Designing a minibinder for a DUF4258 protein

A tyrosine sits on a strand of this DUF4258 domain-containing protein, offering a binder both an aromatic ring to lean on and a hydroxyl group for hydrogen bonding. It shares the site with hydrophobic side chains, several histidines and a tail rich in arginine.

The target's sequence: MEVAAMATYFTEHARARMQQRGISAAAIDMLLSYGRTSHDHHGGEIVFFDKAARERLAKQDPAAARLARTYAVLGSDGMVVTVGHRYRRIRH

The starting minibinder, 89 residues long: SEEAREELEEYINMALQIMQDLGYENEPYQMPFNEDMPEEVLEYMPIGKEEVVVFDGNRYKAVITRDSNGELVLRVTFIGEASEEEAEQ

Backbone model:
């Protein structure tokens, strides 16, 4: 089974967040292919672009800047459980 | 530097968004501290120093600390609703 095919499995919650937040499956594919993974203490995997990758994406294509700020969280079963965008600054 | 501060803020912000999305507000939420983060980040937020962060109308405590294995982690904890003054900032 292809790694990319397994990485595109989305929960209902993740799909709702994708629609709400304007995040495409293609963006998640890029993130899962080239992003960095960290593990939280609940066994989840947080996938995001590291600083070097974000700088590279911003230089190559300003339209890709939104991709650079995308993150995804995978559950222990490997499904994407939520997705979102990082903010550059804390907002209130 | 400004870049280091922004990187730290983005990481904390991501942790808080995940915490809200997944409903982990009843307990501290913990992620590995990002090893790619510039070392000068620890000048802004030394290990063990607790900072109060206002996010989405709520107050959170953020701290860089060590887990039981000695590895650095970012730990965030919901501590209450922001005051009207804090929420208006």
């Amino acid at each position: 089974m292809e790694v990319a095919a397994m990485a595109t499995y989305f929960t209902e919650h993740a799909r709702a967040r994708m629609q709400q937040r304007g995040i495409s499956a293609a963006a998640i594919d890029m993130l899962l292919s080239y992003g960095r993974t960290s593990h939280d203490h609940h066994g989840g995997e947080i996938v995001f672009f590291d600083k070097a990758a974000r700088e590279r994406l911003a230089k190559q294509d300003p339209a890709a800047a939104r991709l650079a700020r995308t993150y995804a969280v995978l559950g222990s079963d490997g499904m994407v459980v939520t997705v979102g965008h990082r903010y550059r600054r804390i907002r209130h | 530097s400004e870049e280091a501060r922004e990187e730290l803020e983005e990481y904390i912000n991501m942790a808080l968004q995940i915490m809200q999305d997944l409903g982990y507000e009843n307990e501290p939420y913990q992620m590995p501290f990002n090893e790619d983060m510039p070392e000068e980040v620890l000048e802004y937020m030394p290990i063990g120093k607790e900072e109060v962060v206002v996010f989405d109308g709520n107050r959170y405590k953020a701290v860089i600390t060590r887990d039981s294995n000695g590895e650095l982690v970012l730990r965030v904890t919901f501590i209450g609703e922001a005051s009207e003054e804090e929420a208006e900032q």

Every structure and outcome here is computed, and none comes from an experiment. Each variant makes one change to the best design so far.

Met14, on the binder's first helix, changes to Ile. The methionine rests against the target's Ile46, Phe48, Tyr71 and Arg86. Predicted affinity decreases relative to the starting design, so Met14 stays. Isoleucine keeps the other contacts but misses Ile46, which suggests that a shorter, branched side chain cannot span this patch as flexible methionine does.

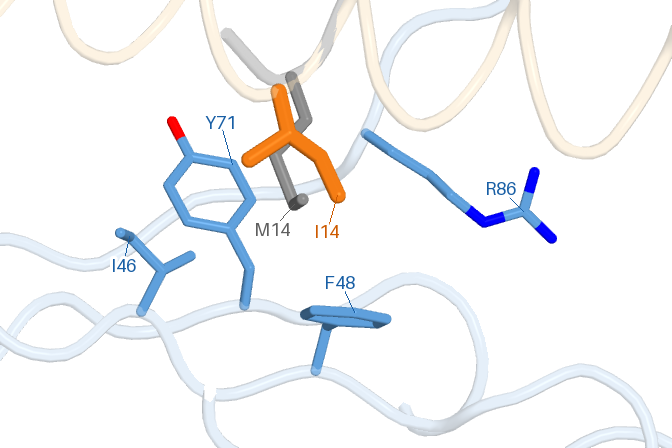
Binder Met14 (gray) to Ile (orange), with target Ile46, Phe48, Tyr71 and Arg86 in blue. These views use one predicted model apiece and draw its polar contacts as dashes; the discussion ignores those that don't recur across predictions.

Next door, binder Asn13, which lies against the target's Tyr87 and Ile90, changes to Asp. Binding should persist about unchanged, and the change is not kept. The aspartate trades those contacts for a salt bridge with target Arg89, while binder Gln17 loses its hydrogen bond to target Tyr71. The gains and losses may simply cancel.

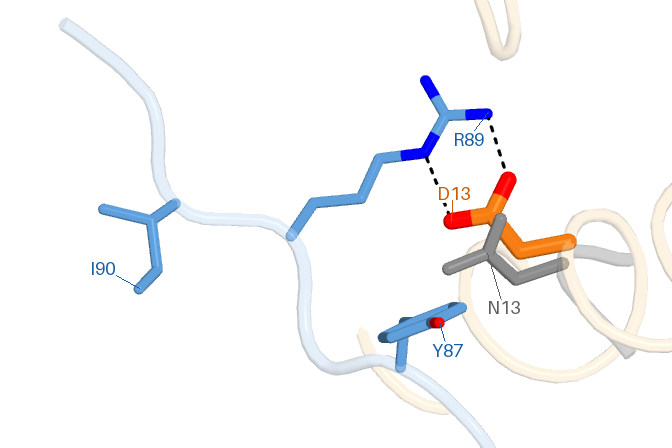
Binder Asn13 to Asp, with target Tyr87, Arg89 and Ile90.

On the binder's first strand, Pro32 changes to Gln. The proline touches target His39. The model says this greatly strengthens the interface, and the variant becomes the best design so far. Gln32 forms a backbone-to-backbone hydrogen bond with His39, along with further hydrogen bonds to that residue and target Ser38. Binder Tyr11 also gains a hydrogen bond to Ser38. Proline has no backbone NH to donate, so replacing it probably lets the two proteins' strands pair more fully.

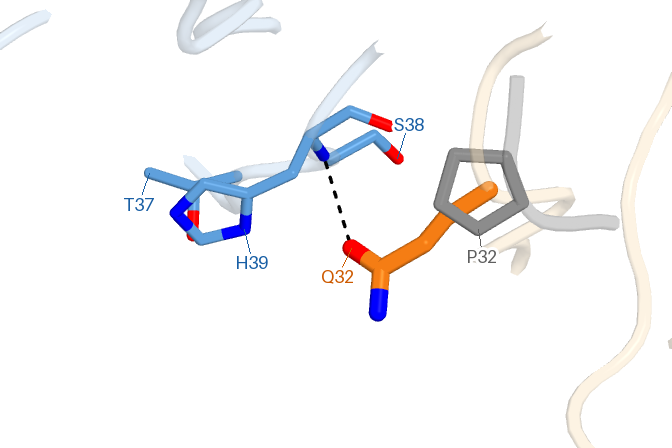
Binder Pro32 to Gln, with target Thr37, Ser38 and His39.

Back on the helix, binder Glu9, which leans on target Ile90, changes to Arg. With the Gln32 design as the baseline, predicted affinity stays level, and Glu9 remains. The arginine sits near the like charge of target Arg88, but binder Gln17 regains its hydrogen bond to target Tyr71, perhaps offsetting the repulsion.

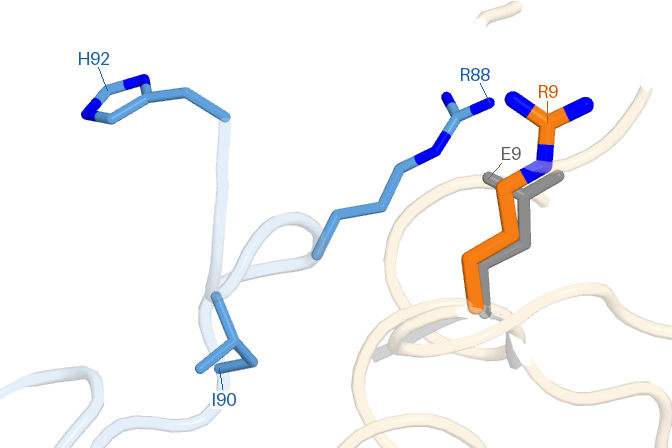
Binder Glu9 to Arg, with target Arg88, Ile90 and His92.

Phe55, on the binder's second strand, has no consistent contact with the target and changes to Asn. The resulting binder is predicted to perform like the best design so far, and is set aside. Asparagine only grazes target Arg89, so this position seems to contribute little at this stage.

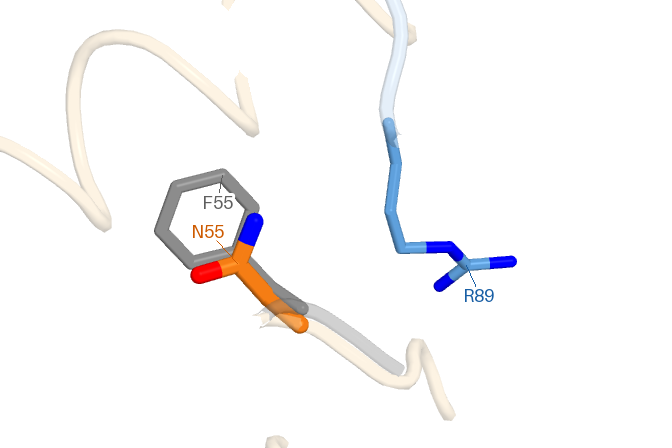
Binder Phe55 to Asn, with target Arg89.

Binder Ile18 changes to Val. From the helix, the isoleucine nestles against the target's Ile46, Tyr71 and Val73. Modelled affinity sinks below that of the best design so far, so Ile18 stays. Valine, one carbon smaller, still touches Tyr71 and Val73 but no longer reaches Ile46. As at binder position 14, the likely cost is poorer coverage of the hydrophobic patch.

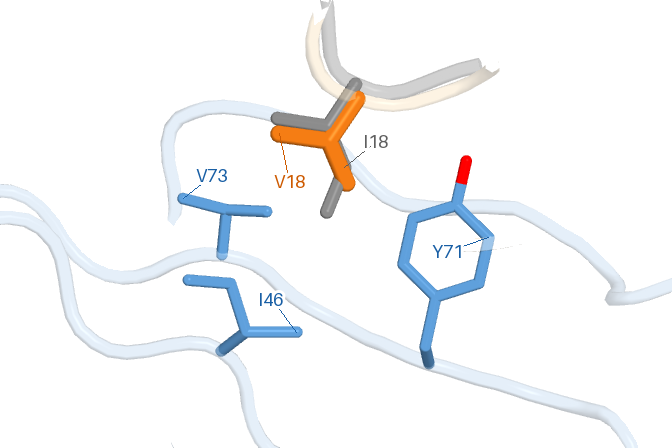
Binder Ile18 to Val, with target Ile46, Tyr71 and Val73.

In a binder loop, Asp36 changes to Arg. The aspartate hydrogen-bonds to the backbone of the target's Lys51 and Ala52, although it lies near the negative Asp50. Computed affinity decreases, and the change is dropped. The new arginine loses those bonds and sits close to the target's own Arg36, while binder Tyr11 loses its bond to target Ser38. Both repulsion and lost hydrogen bonds could contribute.

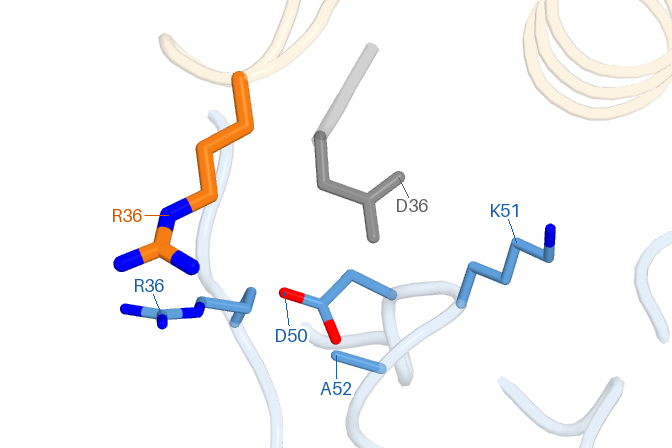
Binder Asp36 to Arg, with target Arg36, Asp50, Lys51 and Ala52.

Binder Tyr24, a loop residue resting on target His42, changes to Thr. With this change, binding is expected to weaken, so the tyrosine stays. Threonine finds no lasting partner, and nearby binder Leu22 loses touch with the target's Val81 and Thr82. The large ring may both reach the target and hold its neighbours in position.

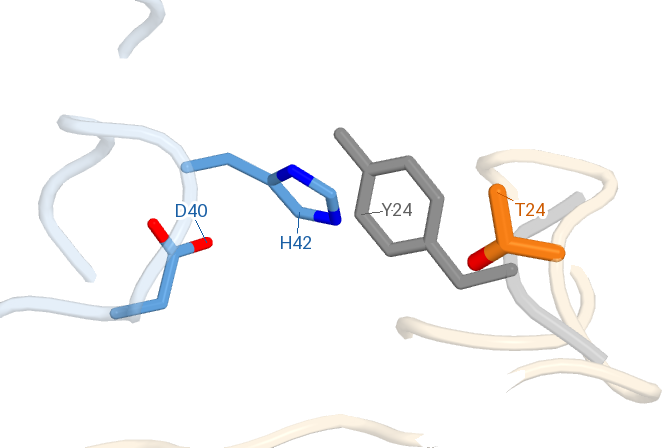
Binder Tyr24 to Thr, with target Asp40 and His42.

Asp21, on the binder's helix, changes to Glu. The aspartate forms salt bridges with the target's Arg17 and Arg21 and a hydrogen bond with its Thr82. The model says the interface is about as strong as before, and Asp21 is retained. Glutamate preserves these interactions and adds a hydrogen bond to target His13, though binder Leu22 loses contacts. Either length of acid appears to suit these arginines.

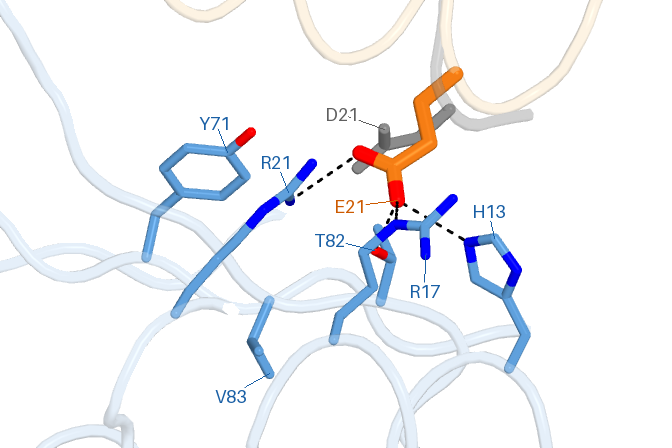
Binder Asp21 to Glu, with target His13, Arg17, Arg21 and Thr82.

One helical turn away, binder Gln17 changes to Asp. The glutamine hydrogen-bonds to the backbone of target His85. Against the best design so far, this raises predicted affinity, and Asp17 is carried forward with Gln32. The aspartate forms salt bridges with the target's Arg21 and Arg88, and it both touches and hydrogen-bonds to target Tyr71. A short acid probably fits well because it can accept the tyrosine's hydrogen bond while answering the surrounding positive charge.

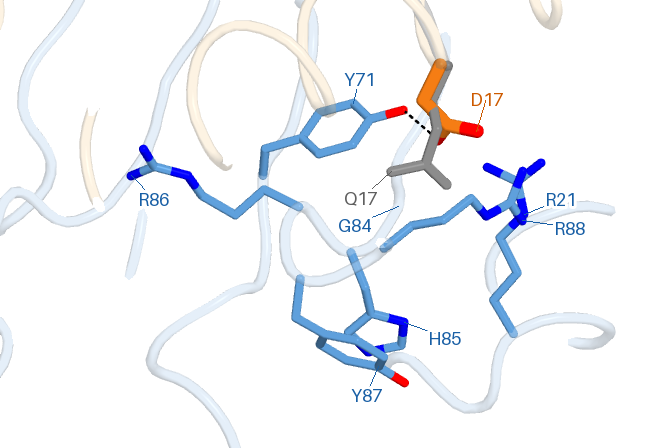
Binder Gln17 to Asp, with target Arg21, Tyr71, His85 and Arg88.

Binder Asn13 changes to Ser. In the current design, the asparagine lies against target Arg88 and hydrogen-bonds to the backbone of Arg88 and Ile90. The binder bearing serine outperforms the best design so far in the prediction and takes its place. Ser13 still touches Arg88, and now bonds to the target backbone at Arg89 and Ile90. A smaller side chain may let the tail settle more comfortably, though such similar contacts do not clearly explain the gain.

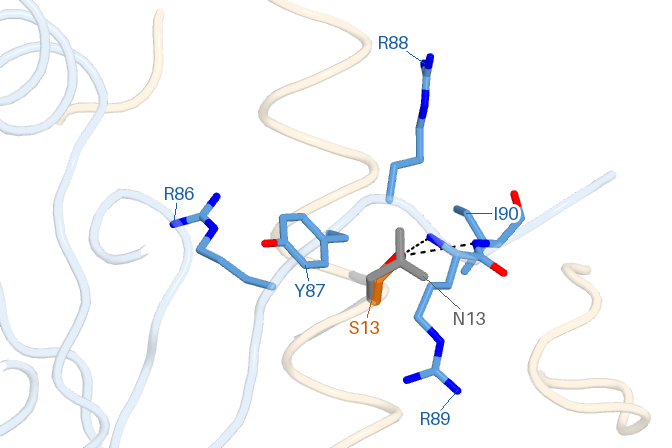
Binder Asn13 to Ser, with target Arg88, Arg89 and Ile90.

That same Ser13, with its hydrogen bonds to the target's tail, now changes to Trp. This variant's predicted affinity falls below the best design so far, and serine stays. Tryptophan rests on target Tyr87 but makes none of those bonds, and binder Glu9 loses its hold on the target's Arg88 and Ile90. The bulky ring probably displaces the tail.

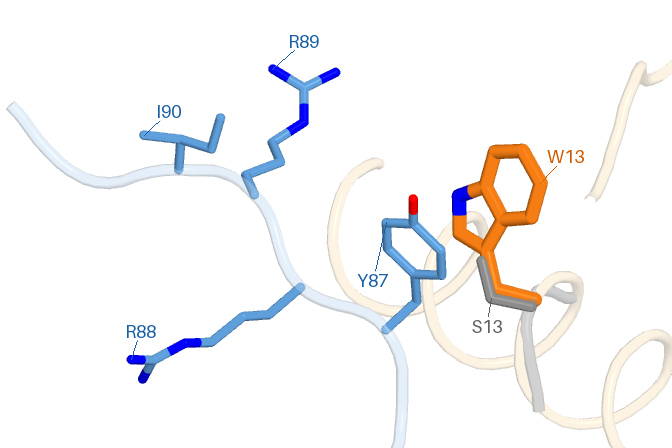
Binder Ser13 to Trp, with target Tyr87, Arg88, Arg89 and Ile90.

Asn34, in a binder loop, changes to Asp. The asparagine hydrogen-bonds to target Arg36 and touches target Phe48. Computed affinity matches the best design so far, which keeps Asn34. Aspartate makes a salt bridge with the same arginine and stays against Phe48. Swapping one polar link for another may gain little, since a charged group is costlier to draw out of water.

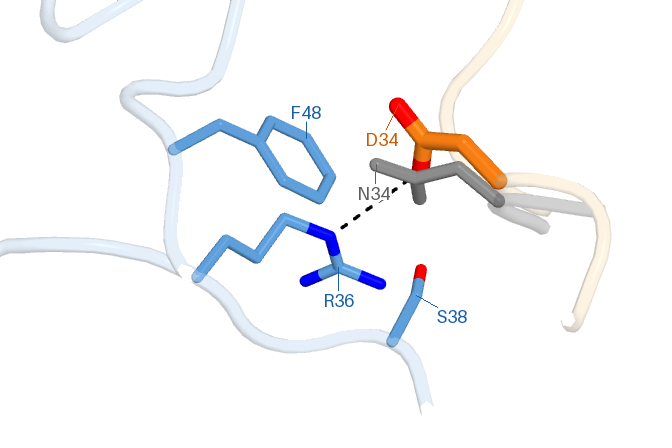
Binder Asn34 to Asp, with target Arg36, Ser38 and Phe48.

Glu51, on the binder's second strand, only brushes target His92 and changes to Lys. Binding is expected to hold steady, and the change is not adopted. Lysine makes no sustained contact with the target, so the position is probably too peripheral for its charge to matter.

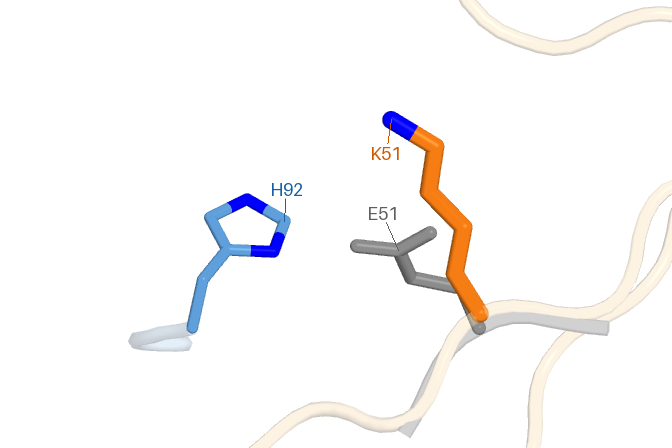
Binder Glu51 to Lys, with target His92.

Binder Gln30 changes to Ser. This first-strand residue lies against target His41 and hydrogen-bonds to it through its own backbone. The model says the swap leaves the interface intact, and Gln30 remains. Serine makes the same contacts, presumably because backbone bonds depend little on which of these side chains is attached.

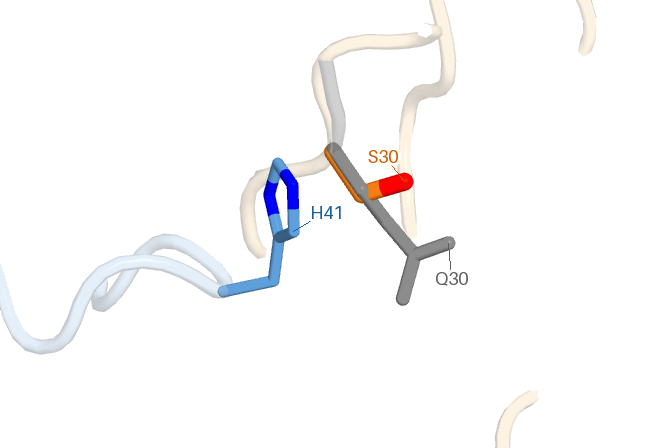
Binder Gln30 to Ser, with target His41.

Binder Asp36 changes to Gln. By now the aspartate forms a salt bridge with target Arg36, while still lying near target Asp50. Relative to the best design so far, the change lowers predicted affinity and is discarded. Glutamine touches the arginine without pairing charges, and binder Ser13 loses its bonds to the target's tail. With neutral and positive replacements both faring worse, this position seems to favor an acid.

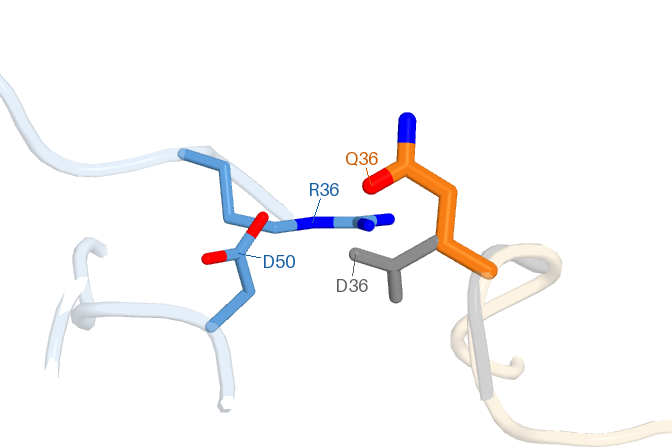
Binder Asp36 to Gln, with target Arg36 and Asp50.

Binder Glu9 changes to Gln. The glutamate now lies against the target's Arg88 and Ile90, with a salt bridge to Arg88 and a hydrogen bond to His92. The glutamine version is predicted to underperform the best design so far, so Glu9 stays. Gln9 keeps only the Ile90 contact, and binder Ser13 shifts its hydrogen bonds to other tail residues. Glu9 had no such salt bridge when arginine was tolerated here, which may explain why losing the acid matters now.

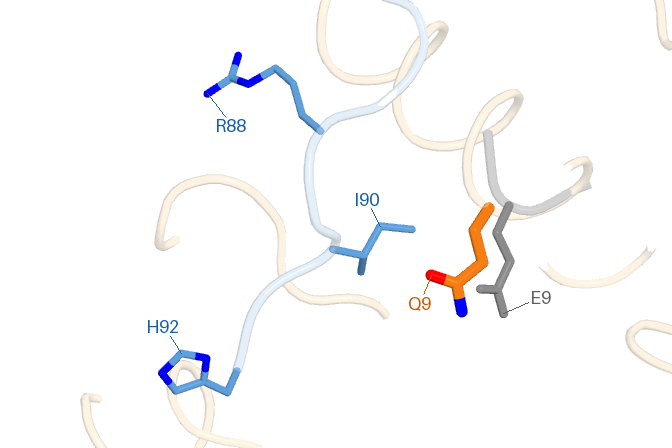
Binder Glu9 to Gln, with target Arg88, Ile90 and His92.

Glu6, early in the binder's helix, makes glancing contact with target Arg88 and changes to Asp. Modelled affinity stays level with the best design so far, and Glu6 is kept. Aspartate also just skims Arg88, so shortening this side chain probably disturbs very little.

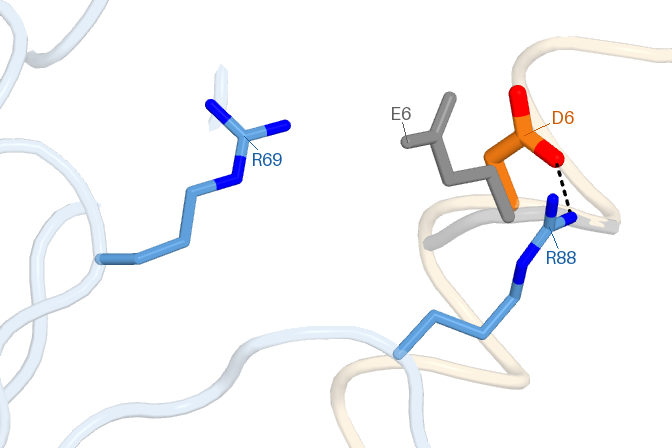
Binder Glu6 to Asp, with target Arg69 and Arg88.

The best design overall combines Pro32 to Gln, Gln17 to Asp and Asn13 to Ser. It is predicted to bind far better than the starting design, and its interface is modelled with confidence.

Its sequence: SEEAREELEEYISMALDIMQDLGYENEPYQMQFNEDMPEEVLEYMPIGKEEVVVFDGNRYKAVITRDSNGELVLRVTFIGEASEEEAEQ

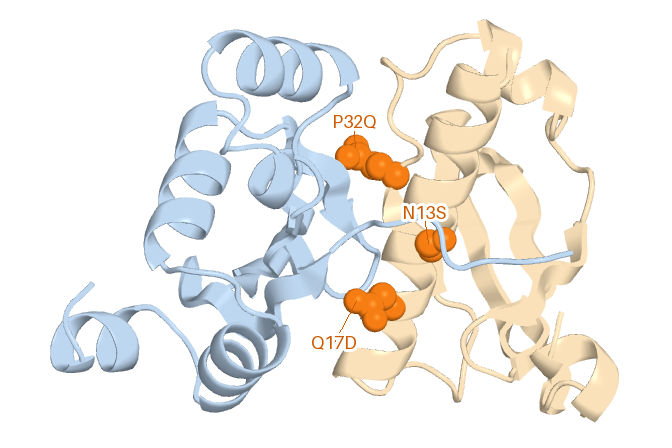
The whole final complex, with the target in pale blue, the binder in pale orange and the side chains that differ from the start as orange spheres.

For this target, the predictions favor a binder strand that pairs with the backbone of target His39 and His41. Binder position 32 does much better with glutamine than with proline, while position 30 accepts glutamine or serine. They also favor side chains with enough reach: binder Met14 and Ile18 across the target's Ile46 and Tyr71, and binder Tyr24 against target His42.

Around that core, the predictions favor acids facing the target's arginines. Binder Asp17 and either acid at position 21 meet target Arg21 and its neighbours, binder Asp36 meets target Arg36, and binder Glu9 holds the tail alongside a small hydrogen-bonding serine at position 13. A new salt bridge is no guarantee, as aspartate at binder positions 13 and 34 shows. The changes to avoid, on these predictions, are shortening the binder's hydrophobic contacts, crowding position 13 with a large ring, and removing an acid that already pairs with a target arginine.